The target is a helix-turn-helix protein from Actinomycetes: MNLSDLKTSAQVHDEQRHDPEFRSEWDRTAFANDVALRILRYRQEHGLTQAGLAREVGMTQSVIARLESGDQPPSIATLVKLSKGTGMDFNIKVSGGAVEFIAA

The starting binder is a nanobody, numbered sequentially rather than by an antibody scheme: DVQLVESGGGLVQPGGSLRLSCVASGFPFHLFNMGWVRQAPGKGLEWVSEIGSFGLKIYADSVKGRFAISRDNAKNTLYLQMNRLKPEDTAVYYCARGEAAFDELDYAGQGTQVTVSS

This is the structural model for those sequences.
Amino acid sequence: MNLSDLKTSAQVHDEQRHDPEFRSEWDRTAFANDVALRILRYRQEHGLTQAGLAREVGMTQSVIARLESGDQPPSIATLVKLSKGTGMDFNIKVSGGAVEFIAA
Amino acid sequence: DVQLVESGGGLVQPGGSLRLSCVASGFPFHLFNMGWVRQAPGKGLEWVSEIGSFGLKIYADSVKGRFAISRDNAKNTLYLQMNRLKPEDTAVYYCARGEAAFDELDYAGQGTQVTVSS
Repeated sequence: MNLSDLKTSAQVHDEQRHDPEFRSEWDRTAFANDVALRILRYRQEHGLTQAGLAREVGMTQSVIARLESGDQPPSIATLVKLSKGTGMDFNIKVSGGAVEFIAA
Repeated sequence: DVQLVESGGGLVQPGGSLRLSCVASGFPFHLFNMGWVRQAPGKGLEWVSEIGSFGLKIYADSVKGRFAISRDNAKNTLYLQMNRLKPEDTAVYYCARGEAAFDELDYAGQGTQVTVSS
């Protein structure tokens, strides 16, 4: 099946997301989920436990577990620690009072 | 391996209801946007509905008010409740996933046939 023929979810989201509060909440959860997914992928690629990654980035295991849950977006300070310890790059945009992940 | 397995399709009369299910495996389901797309005979793919990881829901205008999308992260399962079905709802329905950062669906299952006919 060729999903490229689909009206993209971005187009549908723009047509359906007239409410700024809905759009802001959608984007915020997307940011938290993206960071969580990148952490999970990094651990799998490097054969690390949550505790192992925590030691590499200067965090506790419980902080790593919370990040991997995707429940809340990480702070800027947390992103810096992740970047320093793992080499991940984060492209973020702050506009309209919100933080968005910009896909690299 | 990523797998999306749809079920619950069938033959139903106009005005009837069906509930589709999609069991996911091979990826962290709770972190992905999930959705339904459909393809009617001789037509292109049509986006039907999408649900965010935290439960925010979006519907195509053609199904709004009749269809209800939901997910159960503990069971890695996506649902589509379809009510007041019309002949134009006849299609193969595909479960699909997408990374939230890209705002696109990137993988779909094999589909389940829904036929609305008297």

The site is mostly helical. It includes the target's greasy N-terminal residues Met1, Leu3 and Leu6, the aromatic pair Phe22 and Trp26, and a stretch bearing Thr29, Asn33, Leu37, Leu40 and Arg41. Every structure and outcome here comes from a computer model, not from measurement.

Q: Binder Pro28 rests against target Leu37 and Leu40, and the backbone of binder Tyr59 hydrogen-bonds to target Gln16. What comes of changing proline 28 to glutamate and tyrosine 59 to asparagine?

A: The variant is far less likely to bind than the start, by the model, which cannot place it reliably. A charge beside two leucines may be costly, but either edit could be responsible.

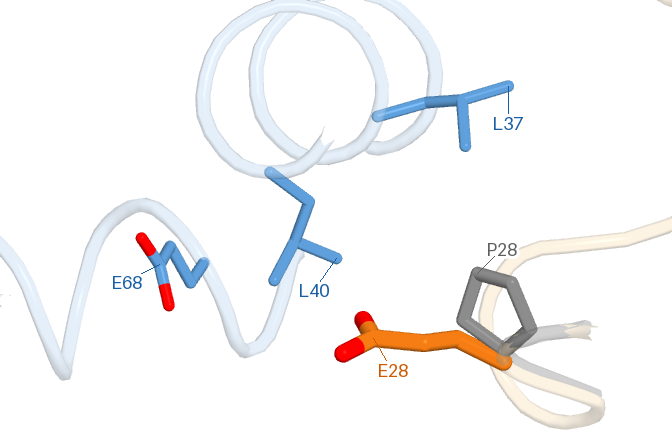
Proline 28 (gray) to glutamate (orange), overlaid on the earlier pose, with target Leu37, Leu40 and Glu68 in blue. Each close-up shows one of several predicted models, with close polar atoms joined by dashes; only those that persist from model to model count as bonds in the text.

Q: Binder Leu105 only grazes target Leu3, Leu6 and Ser9. How does leucine 105 to glycine fare?

A: By the model, binding is less likely, and no dependable pose emerges. Glycine may loosen the loop or remove useful hydrophobic bulk.

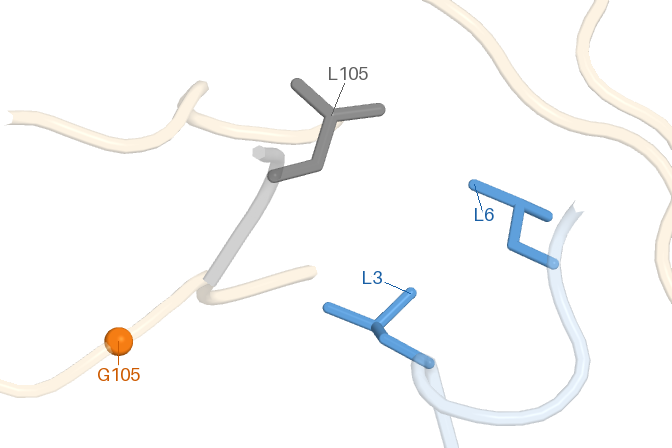
Leucine 105 to glycine, overlaid on the earlier pose, near target Leu3 and Leu6.

Q: Binder Phe54 lies against target Thr29, Gly70 and Asp71. What about phenylalanine 54 to threonine?

A: The model finds it about as likely to bind, and the start stays the running best. Threonine keeps only the Thr29 contact, suggesting that the ring's longer reach adds little.

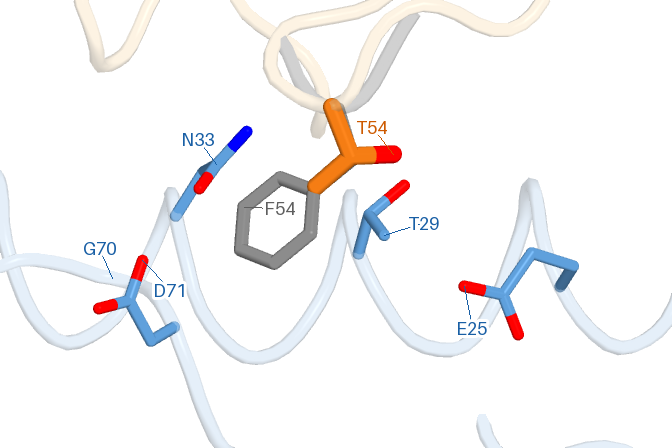
Phenylalanine 54 to threonine, with target Thr29, Gly70 and Asp71.

Q: Binder Glu99 forms a salt bridge with target Arg41, touches Leu37 and sits near the like-charged Asp34, while binder Asp106 brushes target Leu3. What follows from glutamate 99 to leucine with aspartate 106 to methionine?

A: This pair is less likely to bind, by the model, and its placement is uncertain. Leucine cannot form the salt bridge, though the cost could also come from position 106.

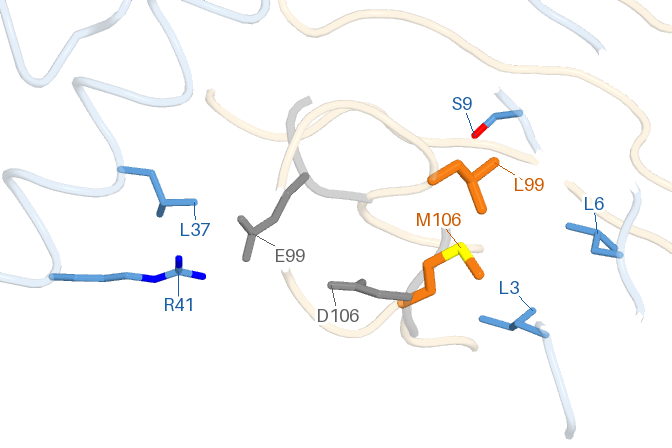
Glutamate 99 to leucine and aspartate 106 to methionine, overlaid on the earlier pose, with target Leu3, Leu37 and Arg41.

Q: What does proline 28 to serine do, where the proline meets target Leu37 and Leu40?

A: It leaves the binder less likely to bind in the model, with no trustworthy pose. Proline's rigid, nonpolar ring probably suits those leucines better than a polar side chain does.

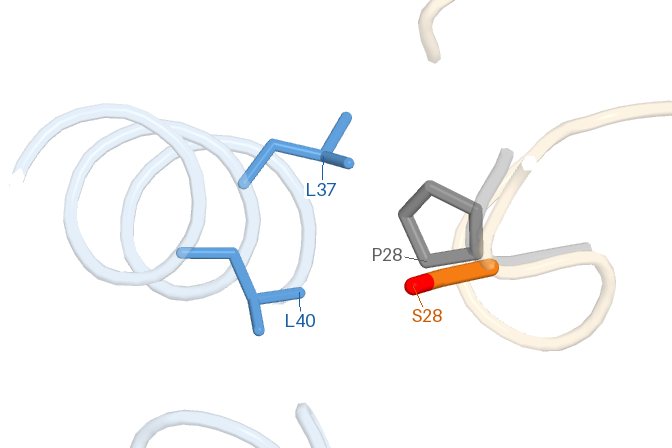
Proline 28 to serine, beside target Leu37 and Leu40.

Q: Binder Lys57 makes glancing contact with target Phe22. What is the effect of lysine 57 to valine?

A: The modelled likelihood of binding hardly moves. Valine touches Phe22 just as lightly, so the lysine's charge seems dispensable.

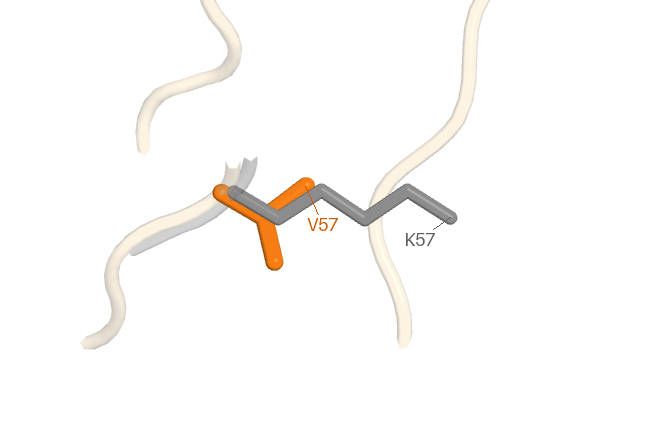
Lysine 57 to valine, with no target residue near enough to draw.

Q: Binder Ser53 hydrogen-bonds to target Asn33, and binder Leu56 nestles against target Phe22, Glu25 and Trp26. How do serine 53 to glycine and leucine 56 to threonine do together?

A: The variant is about as likely to bind, by the model, and is not kept. Glycine only skims Asn33, while threonine retains Phe22 and Trp26. Those aromatic contacts may matter more than the ones lost.

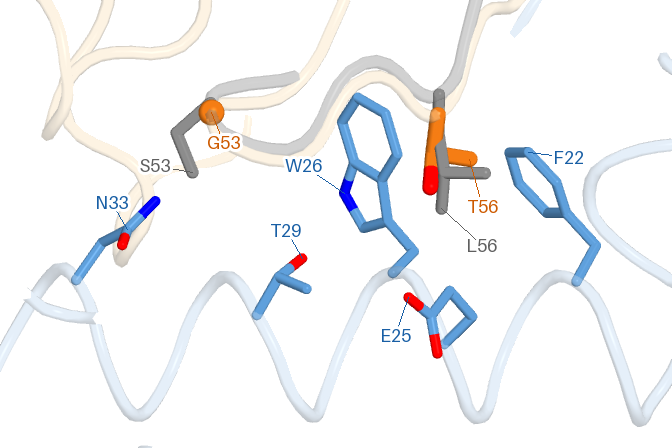
Serine 53 to glycine and leucine 56 to threonine, with target Phe22, Glu25, Trp26 and Asn33.

Q: Binder Ile51 scarcely reaches target Trp26. What happens with isoleucine 51 to tyrosine?

A: Binding becomes far less likely, by the model, and the pose is unresolved. Target contacts do not explain this; perhaps the larger ring disturbs the nanobody's own packing.

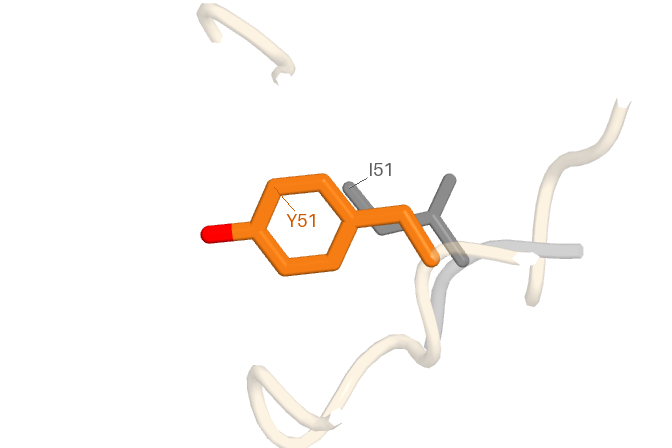
Isoleucine 51 to tyrosine, with no target residue within drawing range.

Q: Binder Ile58 sits against target His13, Gln16 and Phe22. Binder Asp103 hydrogen-bonds to target Ser9, Ala10 and His13 and forms a salt bridge with Arg17. What of isoleucine 58 to lysine plus aspartate 103 to glutamate?

A: The model rates this variant less likely to bind and gives no firm placement. Lysine may fit a partly aromatic patch poorly, or the longer acid may misalign the polar contacts.

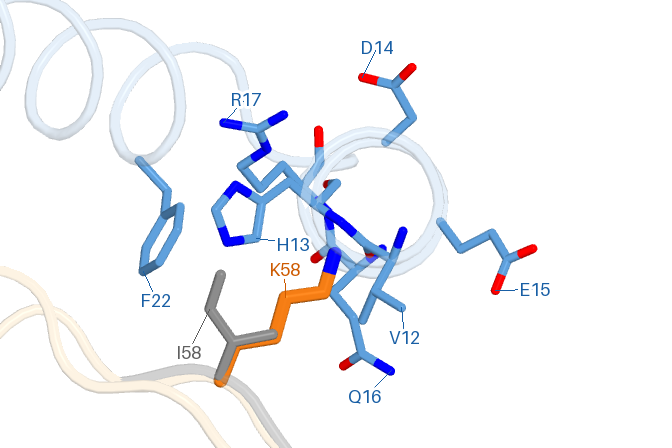
Isoleucine 58 to lysine, overlaid on the earlier pose, with target His13, Gln16, Arg17 and Phe22.

Q: Binder Leu31 presses on target Asn33, Ala36 and Leu37. How does leucine 31 to valine compare?

A: It is far less likely to bind, by the model, and has no reliable pose. Valine is also nonpolar, but shorter and branched nearer the backbone, so reach and shape probably matter here.

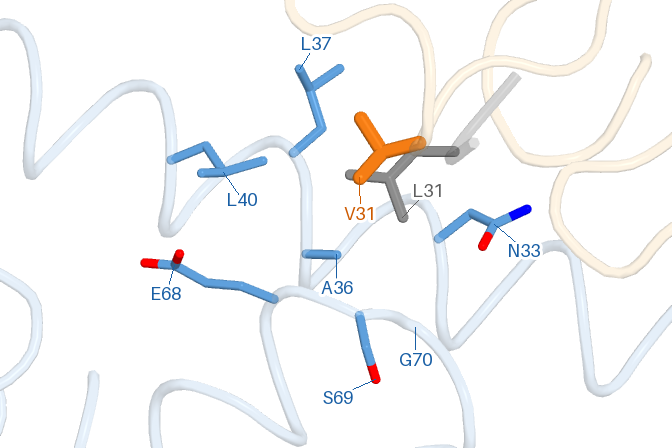
Leucine 31 to valine, facing target Asn33, Ala36 and Leu37.

Q: Binder Lys57 brushes target Phe22, as binder Leu105 does target Leu3, Leu6 and Ser9. What results from lysine 57 to alanine with leucine 105 to phenylalanine?

A: By the model, this variant is more likely to bind, and it becomes the running best. Phe105 settles against target Leu6, Ala57 lightly touches target Gln16 and Phe22, and binder Glu50 now meets target Trp26. The ring may cover the greasy N-terminal patch better, although neither edit is tested alone.

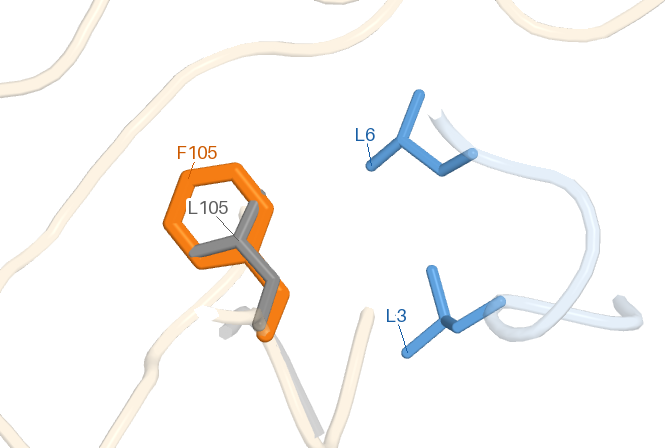
Leucine 105 to phenylalanine, with target Leu3 and Leu6.

Q: Binder Ile51 grazes target Trp26, and binder Phe105 now leans on target Leu6. What about isoleucine 51 to leucine and phenylalanine 105 to methionine?

A: Together they make binding far less likely in the model, which settles on no clear pose. Losing the ring, reshaping position 51, or both could account for it.

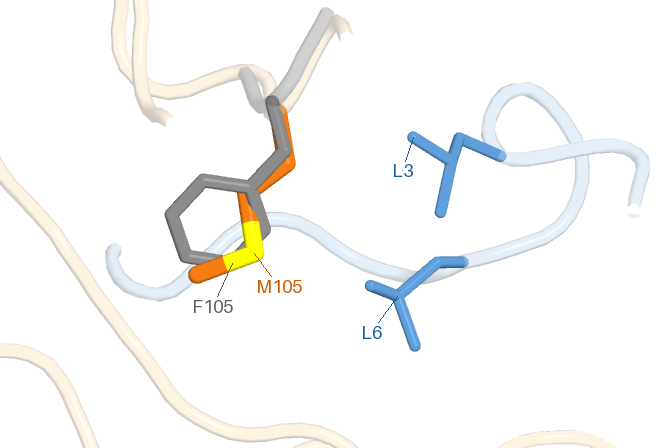
Phenylalanine 105 to methionine, with target Leu3 and Leu6.

Q: Binder Asp106 has only marginal contact with target Leu3. What does aspartate 106 to valine do?

A: The result is far less likely to bind, by the model. Valine stays marginal to Leu3. Elsewhere, binder Leu56 loses target Glu25, binder Glu99 parts from target Leu37 and Asp34, and binder Ala100 gains target Asn33. These scattered shifts suggest that the aspartate helps set its loop's shape.

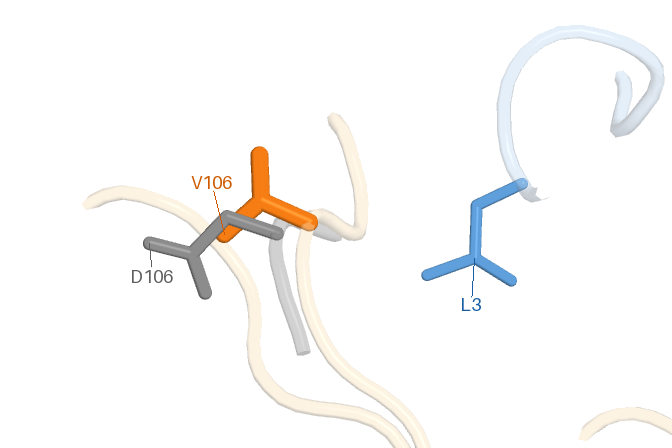
Aspartate 106 to valine, near target Leu3.

Q: Binder Phe54 still spans target Thr29, Gly70 and Asp71. How does phenylalanine 54 to valine fare?

A: The model finds it more likely to bind, so the edit joins the running best. Valine touches only Thr29, as threonine did, so contacts alone do not explain the gain. A compact, nonpolar group may suit this spot, though the two edits are made in different backgrounds.

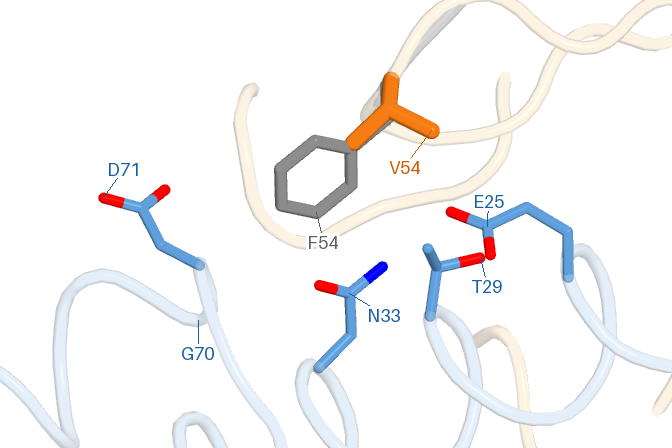
Phenylalanine 54 to valine, with target Thr29, Gly70 and Asp71.

Q: In the running best, binder Phe102 has no consistent target contact. What comes of phenylalanine 102 to tyrosine?

A: Binding is about equally likely, by the model, and phenylalanine stays. Tyrosine just reaches target Ala103, and binder Asp103 gains contact with target Ala10, apparently to little effect.

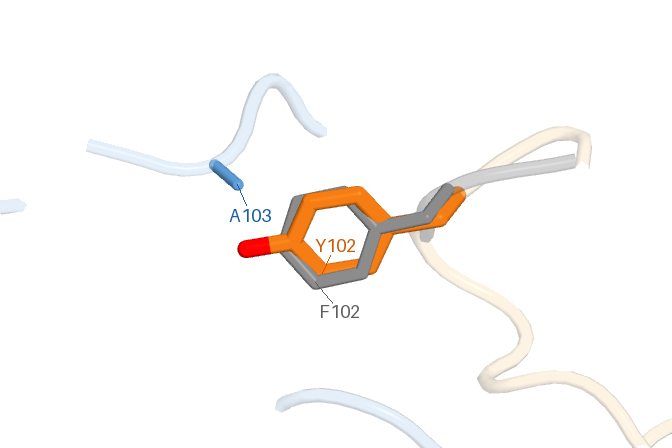
Phenylalanine 102 to tyrosine, near target Ala103.

Q: Binder Glu104 skims target Thr8. What happens with glutamate 104 to aspartate?

A: The predicted chance of binding is essentially unchanged, so glutamate remains. The shorter acid keeps the charge and the faint contact, which may be why length matters little.

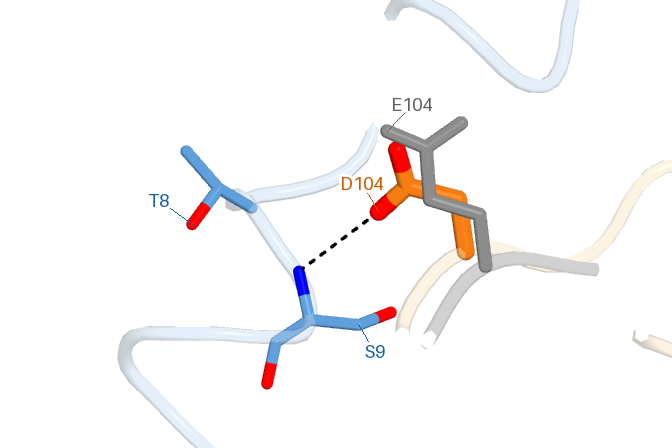
Glutamate 104 to aspartate, with target Thr8 and Ser9.

Q: Binder Gly52 lies just within reach of target Trp26. What is the effect of glycine 52 to asparagine?

A: This variant is more likely to bind, by the model, and takes over as the running best. Asparagine rests against Trp26, probably filling space that glycine leaves empty beside the ring.

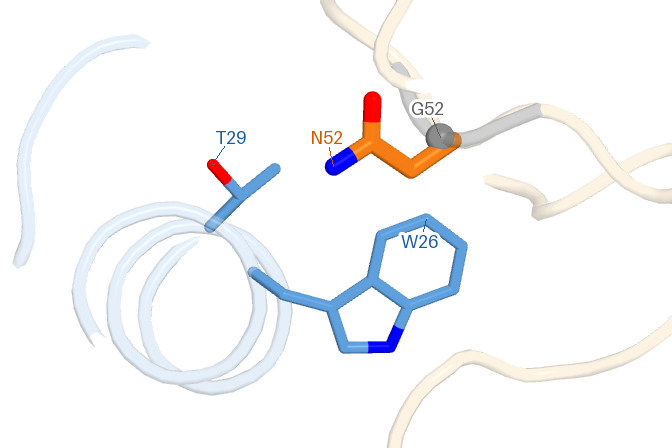
Glycine 52 to asparagine, with target Trp26 and Thr29.

Q: Binder Leu56 contacts target Phe22, Glu25 and Trp26, while binder Glu99 pairs with target Arg41, touches Leu37 and lies near Asp34. What follows from leucine 56 to proline and glutamate 99 to aspartate?

A: By the model, the pair is far less likely to bind. Proline keeps Phe22 and Trp26, but Asp99 holds no lasting contact, and binder Ala101 loses target Asp34. New hydrogen bonds join binder Leu31 to target Asn33 and binder Glu50 to target Ser9. Aspartate may be too short to reach Arg41, though proline could also strain its loop.

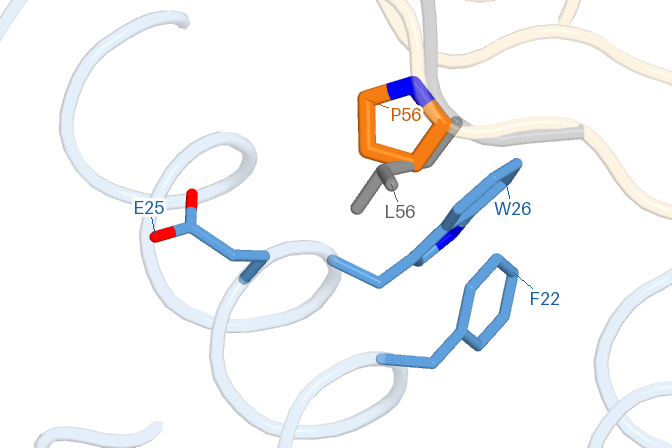
Leucine 56 to proline, with target Phe22, Glu25 and Trp26.

The overall best carries glycine 52 to asparagine, phenylalanine 54 to valine, lysine 57 to alanine and leucine 105 to phenylalanine. It is far more likely to bind than the start, by the model, and its interface is predicted with moderate confidence.

Its sequence is: DVQLVESGGGLVQPGGSLRLSCVASGFPFHLFNMGWVRQAPGKGLEWVSEINSVGLAIYADSVKGRFAISRDNAKNTLYLQMNRLKPEDTAVYYCARGEAAFDEFDYAGQGTQVTVSS

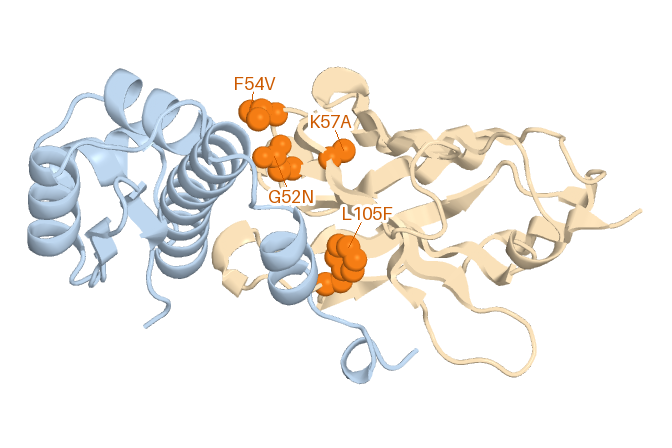
The final complex, with the target pale blue, the binder pale orange and side chains that differ from the start as orange spheres.

Against this target, the predictions favor well-fitted, mostly nonpolar side chains on three patches. Binder Pro28 and Leu31 cover the helix around target Leu37 and Leu40. Binder Asn52, Leu56 and Ile58 gather around target Trp26, with compact Val54 on nearby target Thr29. Binder Val37 and Leu45, both untested, cover the N-terminal patch, where phenylalanine at binder position 105 is favored in combination with Ala57. Among charged residues, the predictions support keeping binder Asp106 and, on the evidence of paired edits only, Asp103 and a Glu99 long enough to reach target Arg41.

They tolerate the edits tried at binder positions 57, 102 and 104. They disfavor polar replacements at 28, valine at 31 or 106, tyrosine at 51 and glycine at 105. Positions 51 and 106 deserve particular care, because a residue that hardly meets the target can still weigh heavily on predicted binding.